# Mutating an antibody against 8-oxo-dGTP diphosphatase

A phenylalanine sits on a helix near the C-terminus of 8-oxo-dGTP diphosphatase from Alphaproteobacteria, with several antibody side chains gathered around it. This helix and the neighboring strands form our target site. Every structure and binding outcome here comes from computation, and none from measurement.

Target sequence: MKIVGTAIIADKEGRILIGQRPEGKDLAGLWEFPGGKQEAGETVEQCIVREIREELGVCCRVGNFLMSTSKAYPHGEFKLMFYRAELDGTAEPQPLVHQELRWVRPEELAQYAFPPADVEIINFLRGTPEN

Starting antibody Fv: VH: QVQLQESGAELVRPGASVKLSCKASGYDITDNQINWVKQRPGQGLEWIGNIDPFFGIINYNQKFKDKATLTVDKSSNTAYIQLSSPTSEDSAVYYCTRSTAFGLYWGQGTTLTVSA VL: DIQLTQSPALMSASPGEKVTMTCSASSSVSFMYWYQQKPRSSPKPWIYLTSNLASGVPARFSGSGSGTSYSLTISSMEAEDAATYYCQQDKNNVLTFGGGTKLELK

Modelled complex:
Amino acid sequence: MKIVGTAIIADKEGRILIGQRPEGKDLAGLWEFPGGKQEAGETVEQCIVREIREELGVCCRVGNFLMSTSKAYPHGEFKLMFYRAELDGTAEPQPLVHQELRWVRPEELAQYAFPPADVEIINFLRGTPEN
Amino acid sequence: QVQLQESGAELVRPGASVKLSCKASGYDITDNQINWVKQRPGQGLEWIGNIDPFFGIINYNQKFKDKATLTVDKSSNTAYIQLSSPTSEDSAVYYCTRSTAFGLYWGQGTTLTVSA
Amino acid sequence: DIQLTQSPALMSASPGEKVTMTCSASSSVSFMYWYQQKPRSSPKPWIYLTSNLASGVPARFSGSGSGTSYSLTISSMEAEDAATYYCQQDKNNVLTFGGGTKLELK
Repeated sequence: MKIVGTAIIADKEGRILIGQRPEGKDLAGLWEFPGGKQEAGETVEQCIVREIREELGVCCRVGNFLMSTSKAYPHGEFKLMFYRAELDGTAEPQPLVHQELRWVRPEELAQYAFPPADVEIINFLRGTPEN
Repeated sequence: QVQLQESGAELVRPGASVKLSCKASGYDITDNQINWVKQRPGQGLEWIGNIDPFFGIINYNQKFKDKATLTVDKSSNTAYIQLSSPTSEDSAVYYCTRSTAFGLYWGQGTTLTVSA
Repeated sequence: DIQLTQSPALMSASPGEKVTMTCSASSSVSFMYWYQQKPRSSPKPWIYLTSNLASGVPARFSGSGSGTSYSLTISSMEAEDAATYYCQQDKNNVLTFGGGTKLELK
């Protein structure tokens, strides 16, 4: 089973960074959380740091584990592992691979189309109405 | 060493609100979701709810929504569960757990006895 | 909520026997977790993300399954394996546990 490390990057105001998948890729035009496939010899946290540098041009500090989910593909199963992360420093993330980046409030996540694999983390981030 | 240290055994009268504590040591309590789990004598495990101390999100098992209140005090690195109007049905061991990528890690449990 | 049904509720095995217990979910889940609990002790992580052994768990244990059907297997029973085993799922951040399988040494 392959591992995908995924970052839930939150700012001080609790907004979450999302990126729009570019045209010409699978699920083009859908929104996603930054991340990618784990490579041999790295932890999931190291995978997230590398992917954020590659995709956003910034450094991040990986925080707590949030949840896991799986997605079946014709070639096998992927484990999606979601971690909280913070950007390290004051540099603005750049859309190096995404069509667009947005900082969104958790309650606004429902306004964006995400892949089915993100349903659980979306529901978590939107929270229970009665906190 | 990373640990969850729960408060000691409690004996309470029916109806008297009770608050059980779960102190995190060796890590910052905001680094994991905290779950509470009930186990009656000789019975299975029942999830009460969890709290994400970083996002401030609380999720309850509907069975316990009117019974339990989950809180965290970040300054003391401690999670709490408050049980309202306890009855004999609330007599149980209460565990706090932290959610990790490797599953749940458990405190030692607190025995609550609600006297008849 | 997703109900988890463990089977059997109670079983016995002699040293060296293969042991298999099951956990059925009322609807599809992504992963199954397993915990071992001995009397007067907290549950311990045993298997995570369906098939990975927790730290310190003997290699004779294995986990498998997908969708609604999951199992825990001991390839060769040992006396120390006598315990109650609980399965757990966390879909949509709502946790449920199975009722437990009590494994006794015969």

Numbering is sequential along each chain rather than by an antibody scheme, and the phenylalanine is target F124. Each step mutates the best design so far, called the reference.

## Step 1: heavy-chain D31K+I57S

Heavy-chain D31, in CDR-H1, forms a salt bridge with target R84, while I57, in CDR-H2, rests against target F124, L125 and G127. Honestly, the predicted result looks like a large step backward. The model cannot place the antibody reliably. Charge repulsion and lost hydrophobic contact may both contribute.

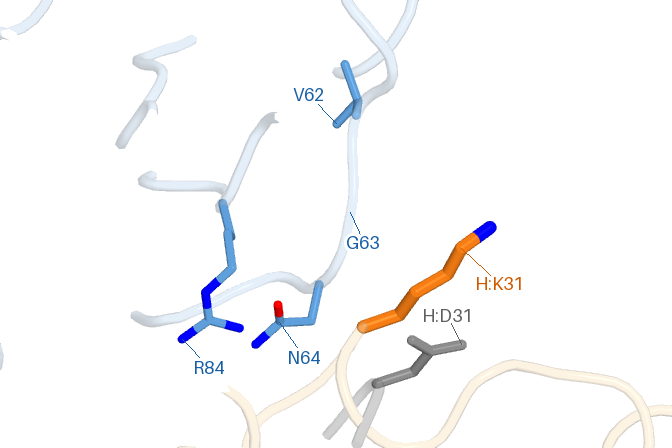
Heavy-chain D31K near target N64 and R84, with the old side chain gray, the new one orange and target residues blue. Only one of the repeated predictions is pictured each time, with dashes for its possible hydrogen bonds; a bond that most other predictions lack is treated as absent in the text.

## Step 2: heavy-chain I57Y + light-chain L49M

Heavy-chain I57 lies against the end of the target helix, and light-chain L49, in CDR-L2, meets target K79 through packing and a backbone hydrogen bond. Against the reference, this pair likely loses on predicted binding, and by a wide margin. No dependable complex emerges. Tyrosine may be too bulky, but neither mutation is isolated.

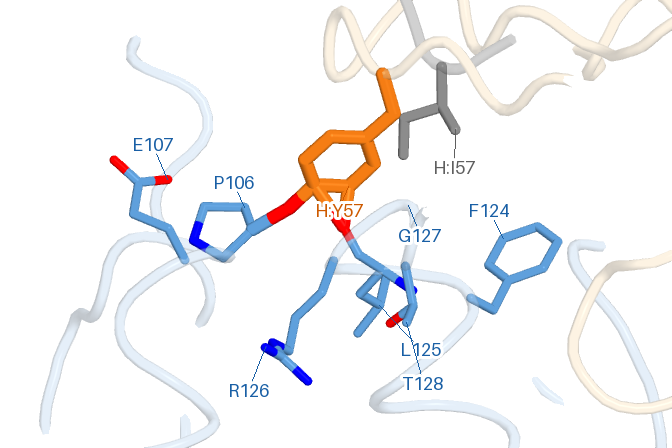
Heavy-chain I57Y near target F124, L125 and G127.

## Step 3: heavy-chain D52I

Heavy-chain D52, in CDR-H2, touches target F124. Our model suggests that D52I severely hinders recognition of the target. The binding geometry becomes uncertain, and the contacts offer no explanation, since isoleucine ordinarily suits an aromatic neighbor.

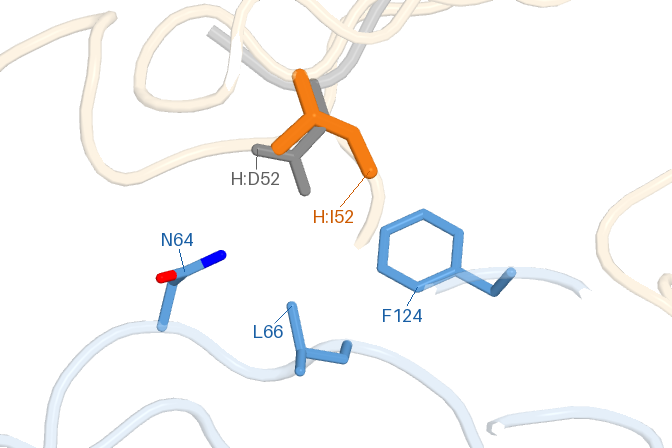
Heavy-chain D52I, overlaid on the reference pose, near target L66 and F124.

## Step 4: heavy-chain F54M

Heavy-chain F54, in CDR-H2, leans on target R84. The F54M variant, set against the reference, is predicted to be a much weaker binder. It has no well-defined placement. A flat ring may support arginine in a way that flexible methionine cannot.

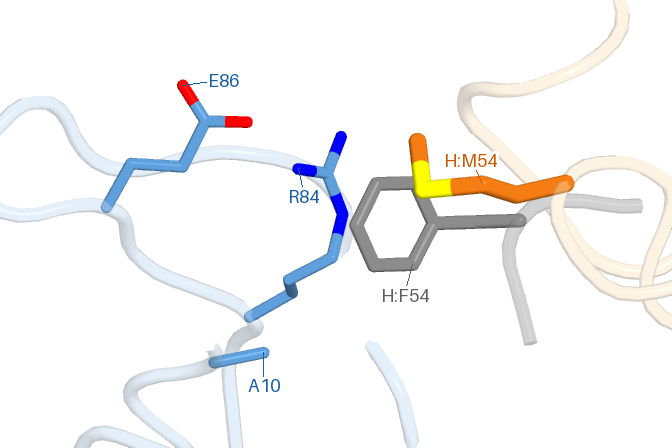
Heavy-chain F54M, overlaid on the reference pose, near target A10, R84 and E86.

## Step 5: heavy-chain D52I+F55W

Heavy-chain D52 touches target F124, and its loop neighbor F55 contacts target L66, R84, F124 and L125. Taken as a pair, these mutations appear to favor binding in the model, and both enter the reference.

Heavy-chain I52 stays on target F124. W55 leaves that ring, keeps its other partners, reaches target I8, G14, I16 and P106, and hydrogen-bonds to the G14 backbone. Since D52I alone fares badly, tryptophan is what rescues it, probably by filling a hydrophobic pocket and anchoring its indole NH.

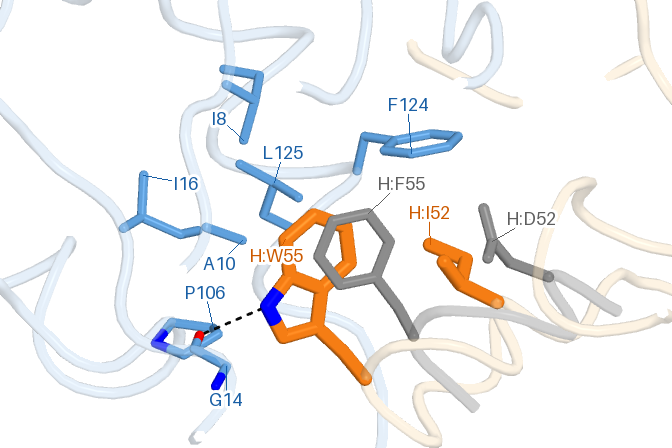
Heavy-chain D52I+F55W among target I8, G14, I16, P106, F124 and L125.

## Step 6: heavy-chain D31K

Heavy-chain D31 now makes a backbone hydrogen bond to target N64 alongside its salt bridge to R84. It would seem that D31K leaves predicted affinity far lower. No reliable arrangement is found, plausibly because an attraction to arginine becomes a repulsion.

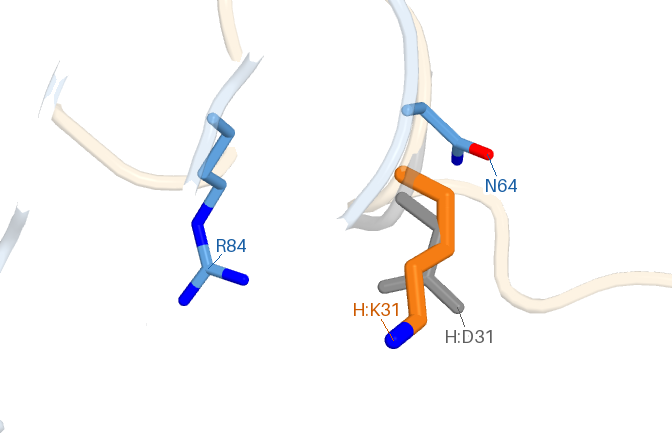
Heavy-chain D31K beside target N64 and R84.

## Step 7: heavy-chain A101E + light-chain K91E

Heavy-chain A101, in CDR-H3, contacts target F65, while light-chain K91, in CDR-L3, grazes target E120. The double mutant looks like an improvement in the model and becomes the reference.

Heavy-chain E101 reaches target Y83 as well as F65, and light-chain E91 only brushes target T69 and S70. Elsewhere, heavy-chain Y60 engages target T128 as some contacts with target E130 disappear. The longer reach at position 101 may help, but the credit cannot be divided.

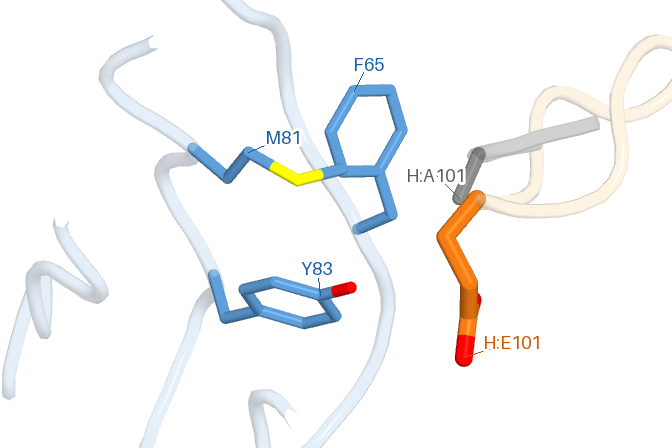
Heavy-chain A101E near target F65, M81 and Y83.

## Step 8: heavy-chain D31N+I52R

Heavy-chain D31 holds target N64 and R84, and heavy-chain I52 sits against target F124. Compared with the reference, this pair likely loses heavily on predicted binding.

N31 hydrogen-bonds to both partners but cannot form the salt bridge. R52 still touches F124 and bonds to its backbone, while hydrogen bonds to target L66 and T128 vanish elsewhere. The missing negative charge or the bulky new cation could be responsible.

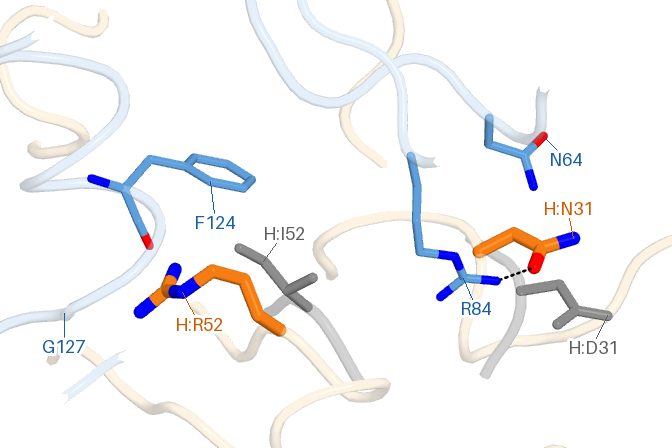
Heavy-chain D31N+I52R near target N64, R84 and F124.

## Step 9: heavy-chain D31K+E101A

Heavy-chain D31 pairs with target R84, and heavy-chain E101 lies against target F65 and Y83. Our model suggests that these mutations greatly hinder recognition. The antibody's position is unresolved. D31K could account for this by itself, so we learn little about position 101.

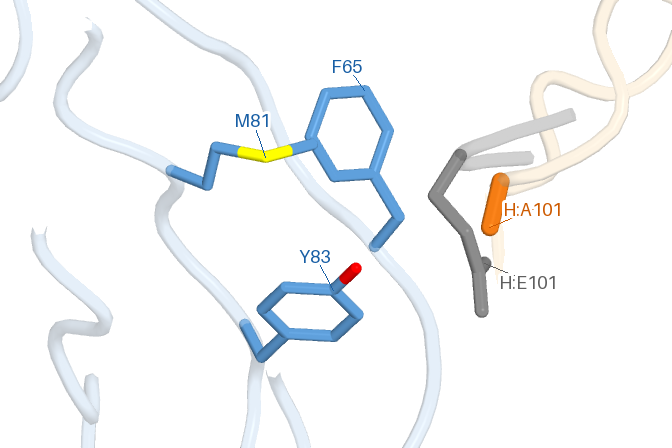
Heavy-chain E101A, overlaid on the reference pose, near target F65 and Y83.

## Step 10: heavy-chain N32R + light-chain S30H

Heavy-chain N32, in CDR-H1, just reaches target N64. Light-chain S30, in CDR-L1, hydrogen-bonds to target S70 and touches K79. Set against the reference, the variant is a far weaker predicted binder.

Yet heavy-chain R32 hydrogen-bonds to target N64, and light-chain H30 to target T69 and S70. Heavy-chain K65 loses contact with target T128, but that hardly explains so large a drop.

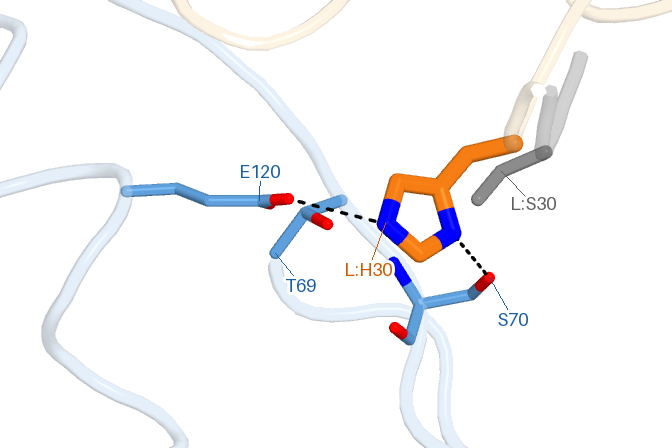
Light-chain S30H near target T69 and S70, with the old binder overlaid on the new pose.

## Step 11: heavy-chain I52E+W55F

Heavy-chain I52 contacts target F124, and heavy-chain W55 occupies the pocket beside target G14. Taken together, the mutations appear to strongly disfavor binding in the model.

E52 touches target L66 and F124 and hydrogen-bonds to N64. F55 meets target I8, A10, I16 and L125 but lacks the bond to G14. A less completely filled pocket and a charge among nonpolar groups are both plausible costs.

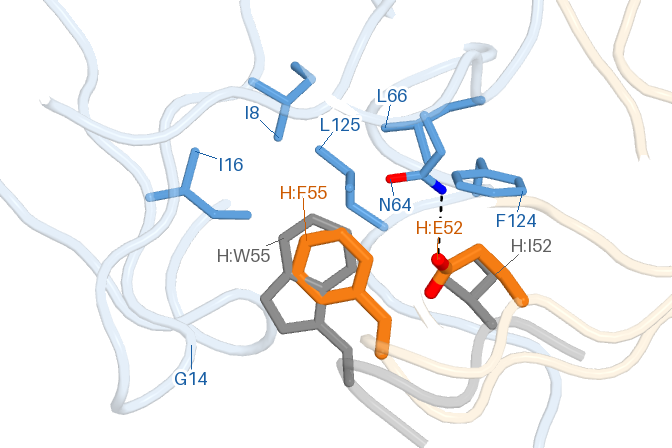
Heavy-chain I52E+W55F among target I8, G14, I16, N64 and F124.

## Step 12: light-chain F31I

Light-chain F31, in CDR-L1, rests on target K79. It would seem that F31I leaves predicted affinity about where it was, so the reference keeps F31.

I31 touches target S68, T69 and K79. Other packing appears, while heavy-chain Q33 loses its hydrogen bond to target L66. An aromatic ring seems dispensable here.

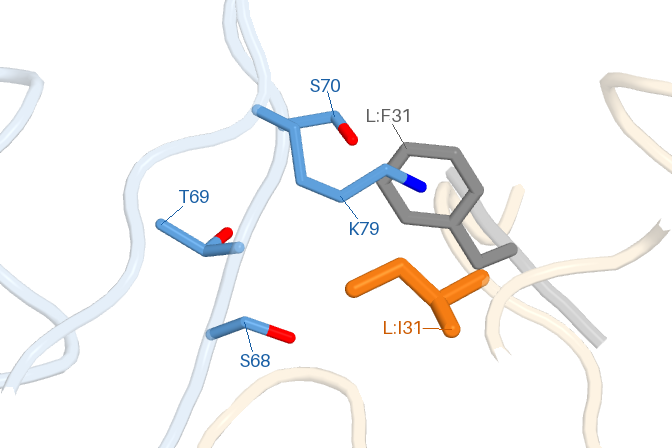
Light-chain F31I near target S68, T69 and K79, with the old binder overlaid on the new pose.

## Step 13: heavy-chain T100I

Heavy-chain T100, in CDR-H3, makes only glancing contact with target F65. Honestly, the T100I mutant looks like a step backward in the model.

I100 engages F65 no better, and that ring loses heavy-chain E101 as a partner while gaining S99. The loop may settle less favorably.

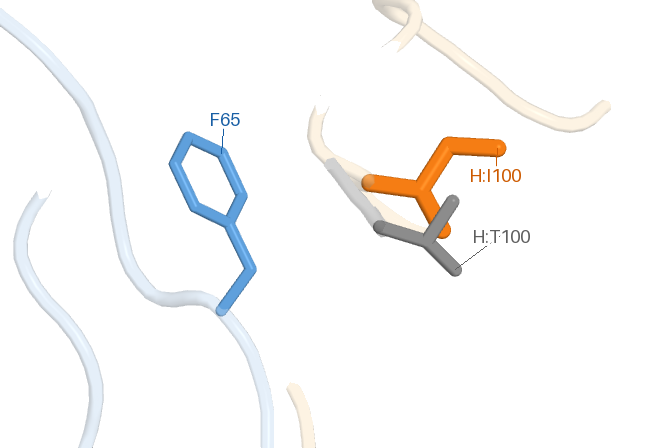
Heavy-chain T100I beside target F65.

## Step 14: heavy-chain I52D

Heavy-chain I52 lies on target F124, and this mutation restores the starting aspartate. Against the reference, I52D likely loses on predicted binding.

D52 still touches F124, but heavy-chain W55 loses target P106 and heavy-chain Y60 loses target T128. The preference in step 3 is reversed, which suggests that position 52 depends on its surroundings, perhaps on how W55 seats the loop.

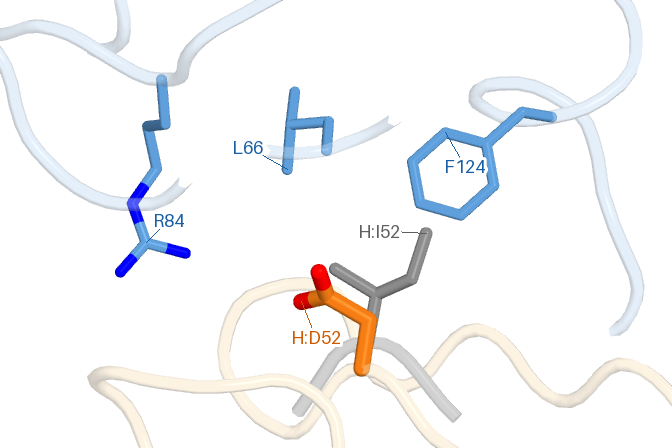
Heavy-chain I52D near target L66, R84 and F124.

## Step 15: heavy-chain Q33I

Heavy-chain Q33, in CDR-H1, contacts target L66 and F124 and hydrogen-bonds to the L66 backbone. Taken on its own, Q33I appears to favor predicted binding, and it is carried forward.

I33 gives up the hydrogen bond but keeps both neighbors. A nonpolar side chain probably suits this patch because it costs less to remove from water.

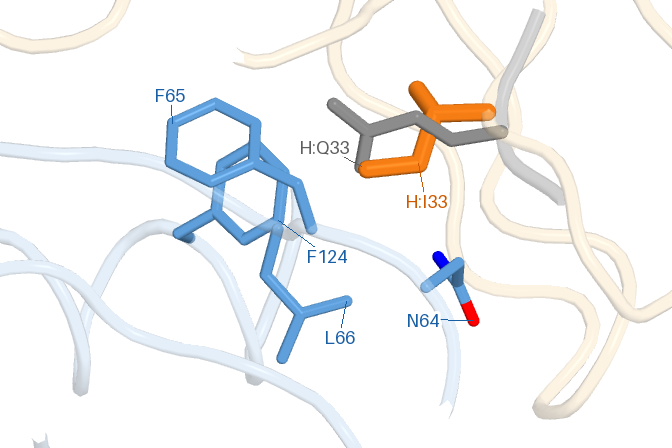
Heavy-chain Q33I near target L66 and F124.

## The resulting design

The best design carries heavy-chain Q33I+D52I+F55W+A101E and light-chain K91E. It is predicted to bind far better than the start, with an interface modelled at high confidence.

Final sequence: VH: QVQLQESGAELVRPGASVKLSCKASGYDITDNIINWVKQRPGQGLEWIGNIIPFWGIINYNQKFKDKATLTVDKSSNTAYIQLSSPTSEDSAVYYCTRSTEFGLYWGQGTTLTVSA VL: DIQLTQSPALMSASPGEKVTMTCSASSSVSFMYWYQQKPRSSPKPWIYLTSNLASGVPARFSGSGSGTSYSLTISSMEAEDAATYYCQQDENNVLTFGGGTKLELK

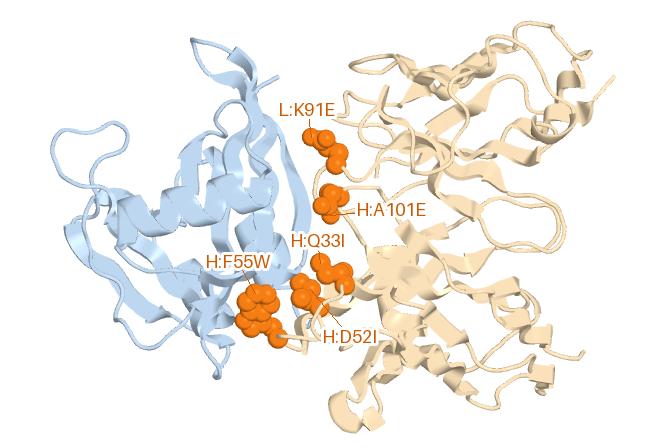
The final complex, with the target pale blue, the binder pale orange and side chains that differ from the start as orange spheres.

## What this target wants

The predictions favor an interface carried by the heavy chain. They prefer tryptophan at heavy-chain 55, filling the pocket lined by target I8, I16, L66 and L125 and bonding to the G14 backbone. With that in place, isoleucines at heavy-chain 33 and 52 suit target F124. Target R84 is best served by an acid at heavy-chain 31 and an aromatic ring at 54. Heavy-chain E101 ends up hydrogen-bonded to target Y83, though its benefit is not separated from that of light-chain E91. Light-chain 31 accepts phenylalanine or isoleucine.

On the heavy chain, the predictions argue against lysine at 31, methionine at 54, isoleucine at 100, and isoleucine at 52 in the otherwise unchanged starting loop. They also discourage judging by hydrogen bonds alone, since step 10 adds them and falls behind, while step 15 gives one up and improves.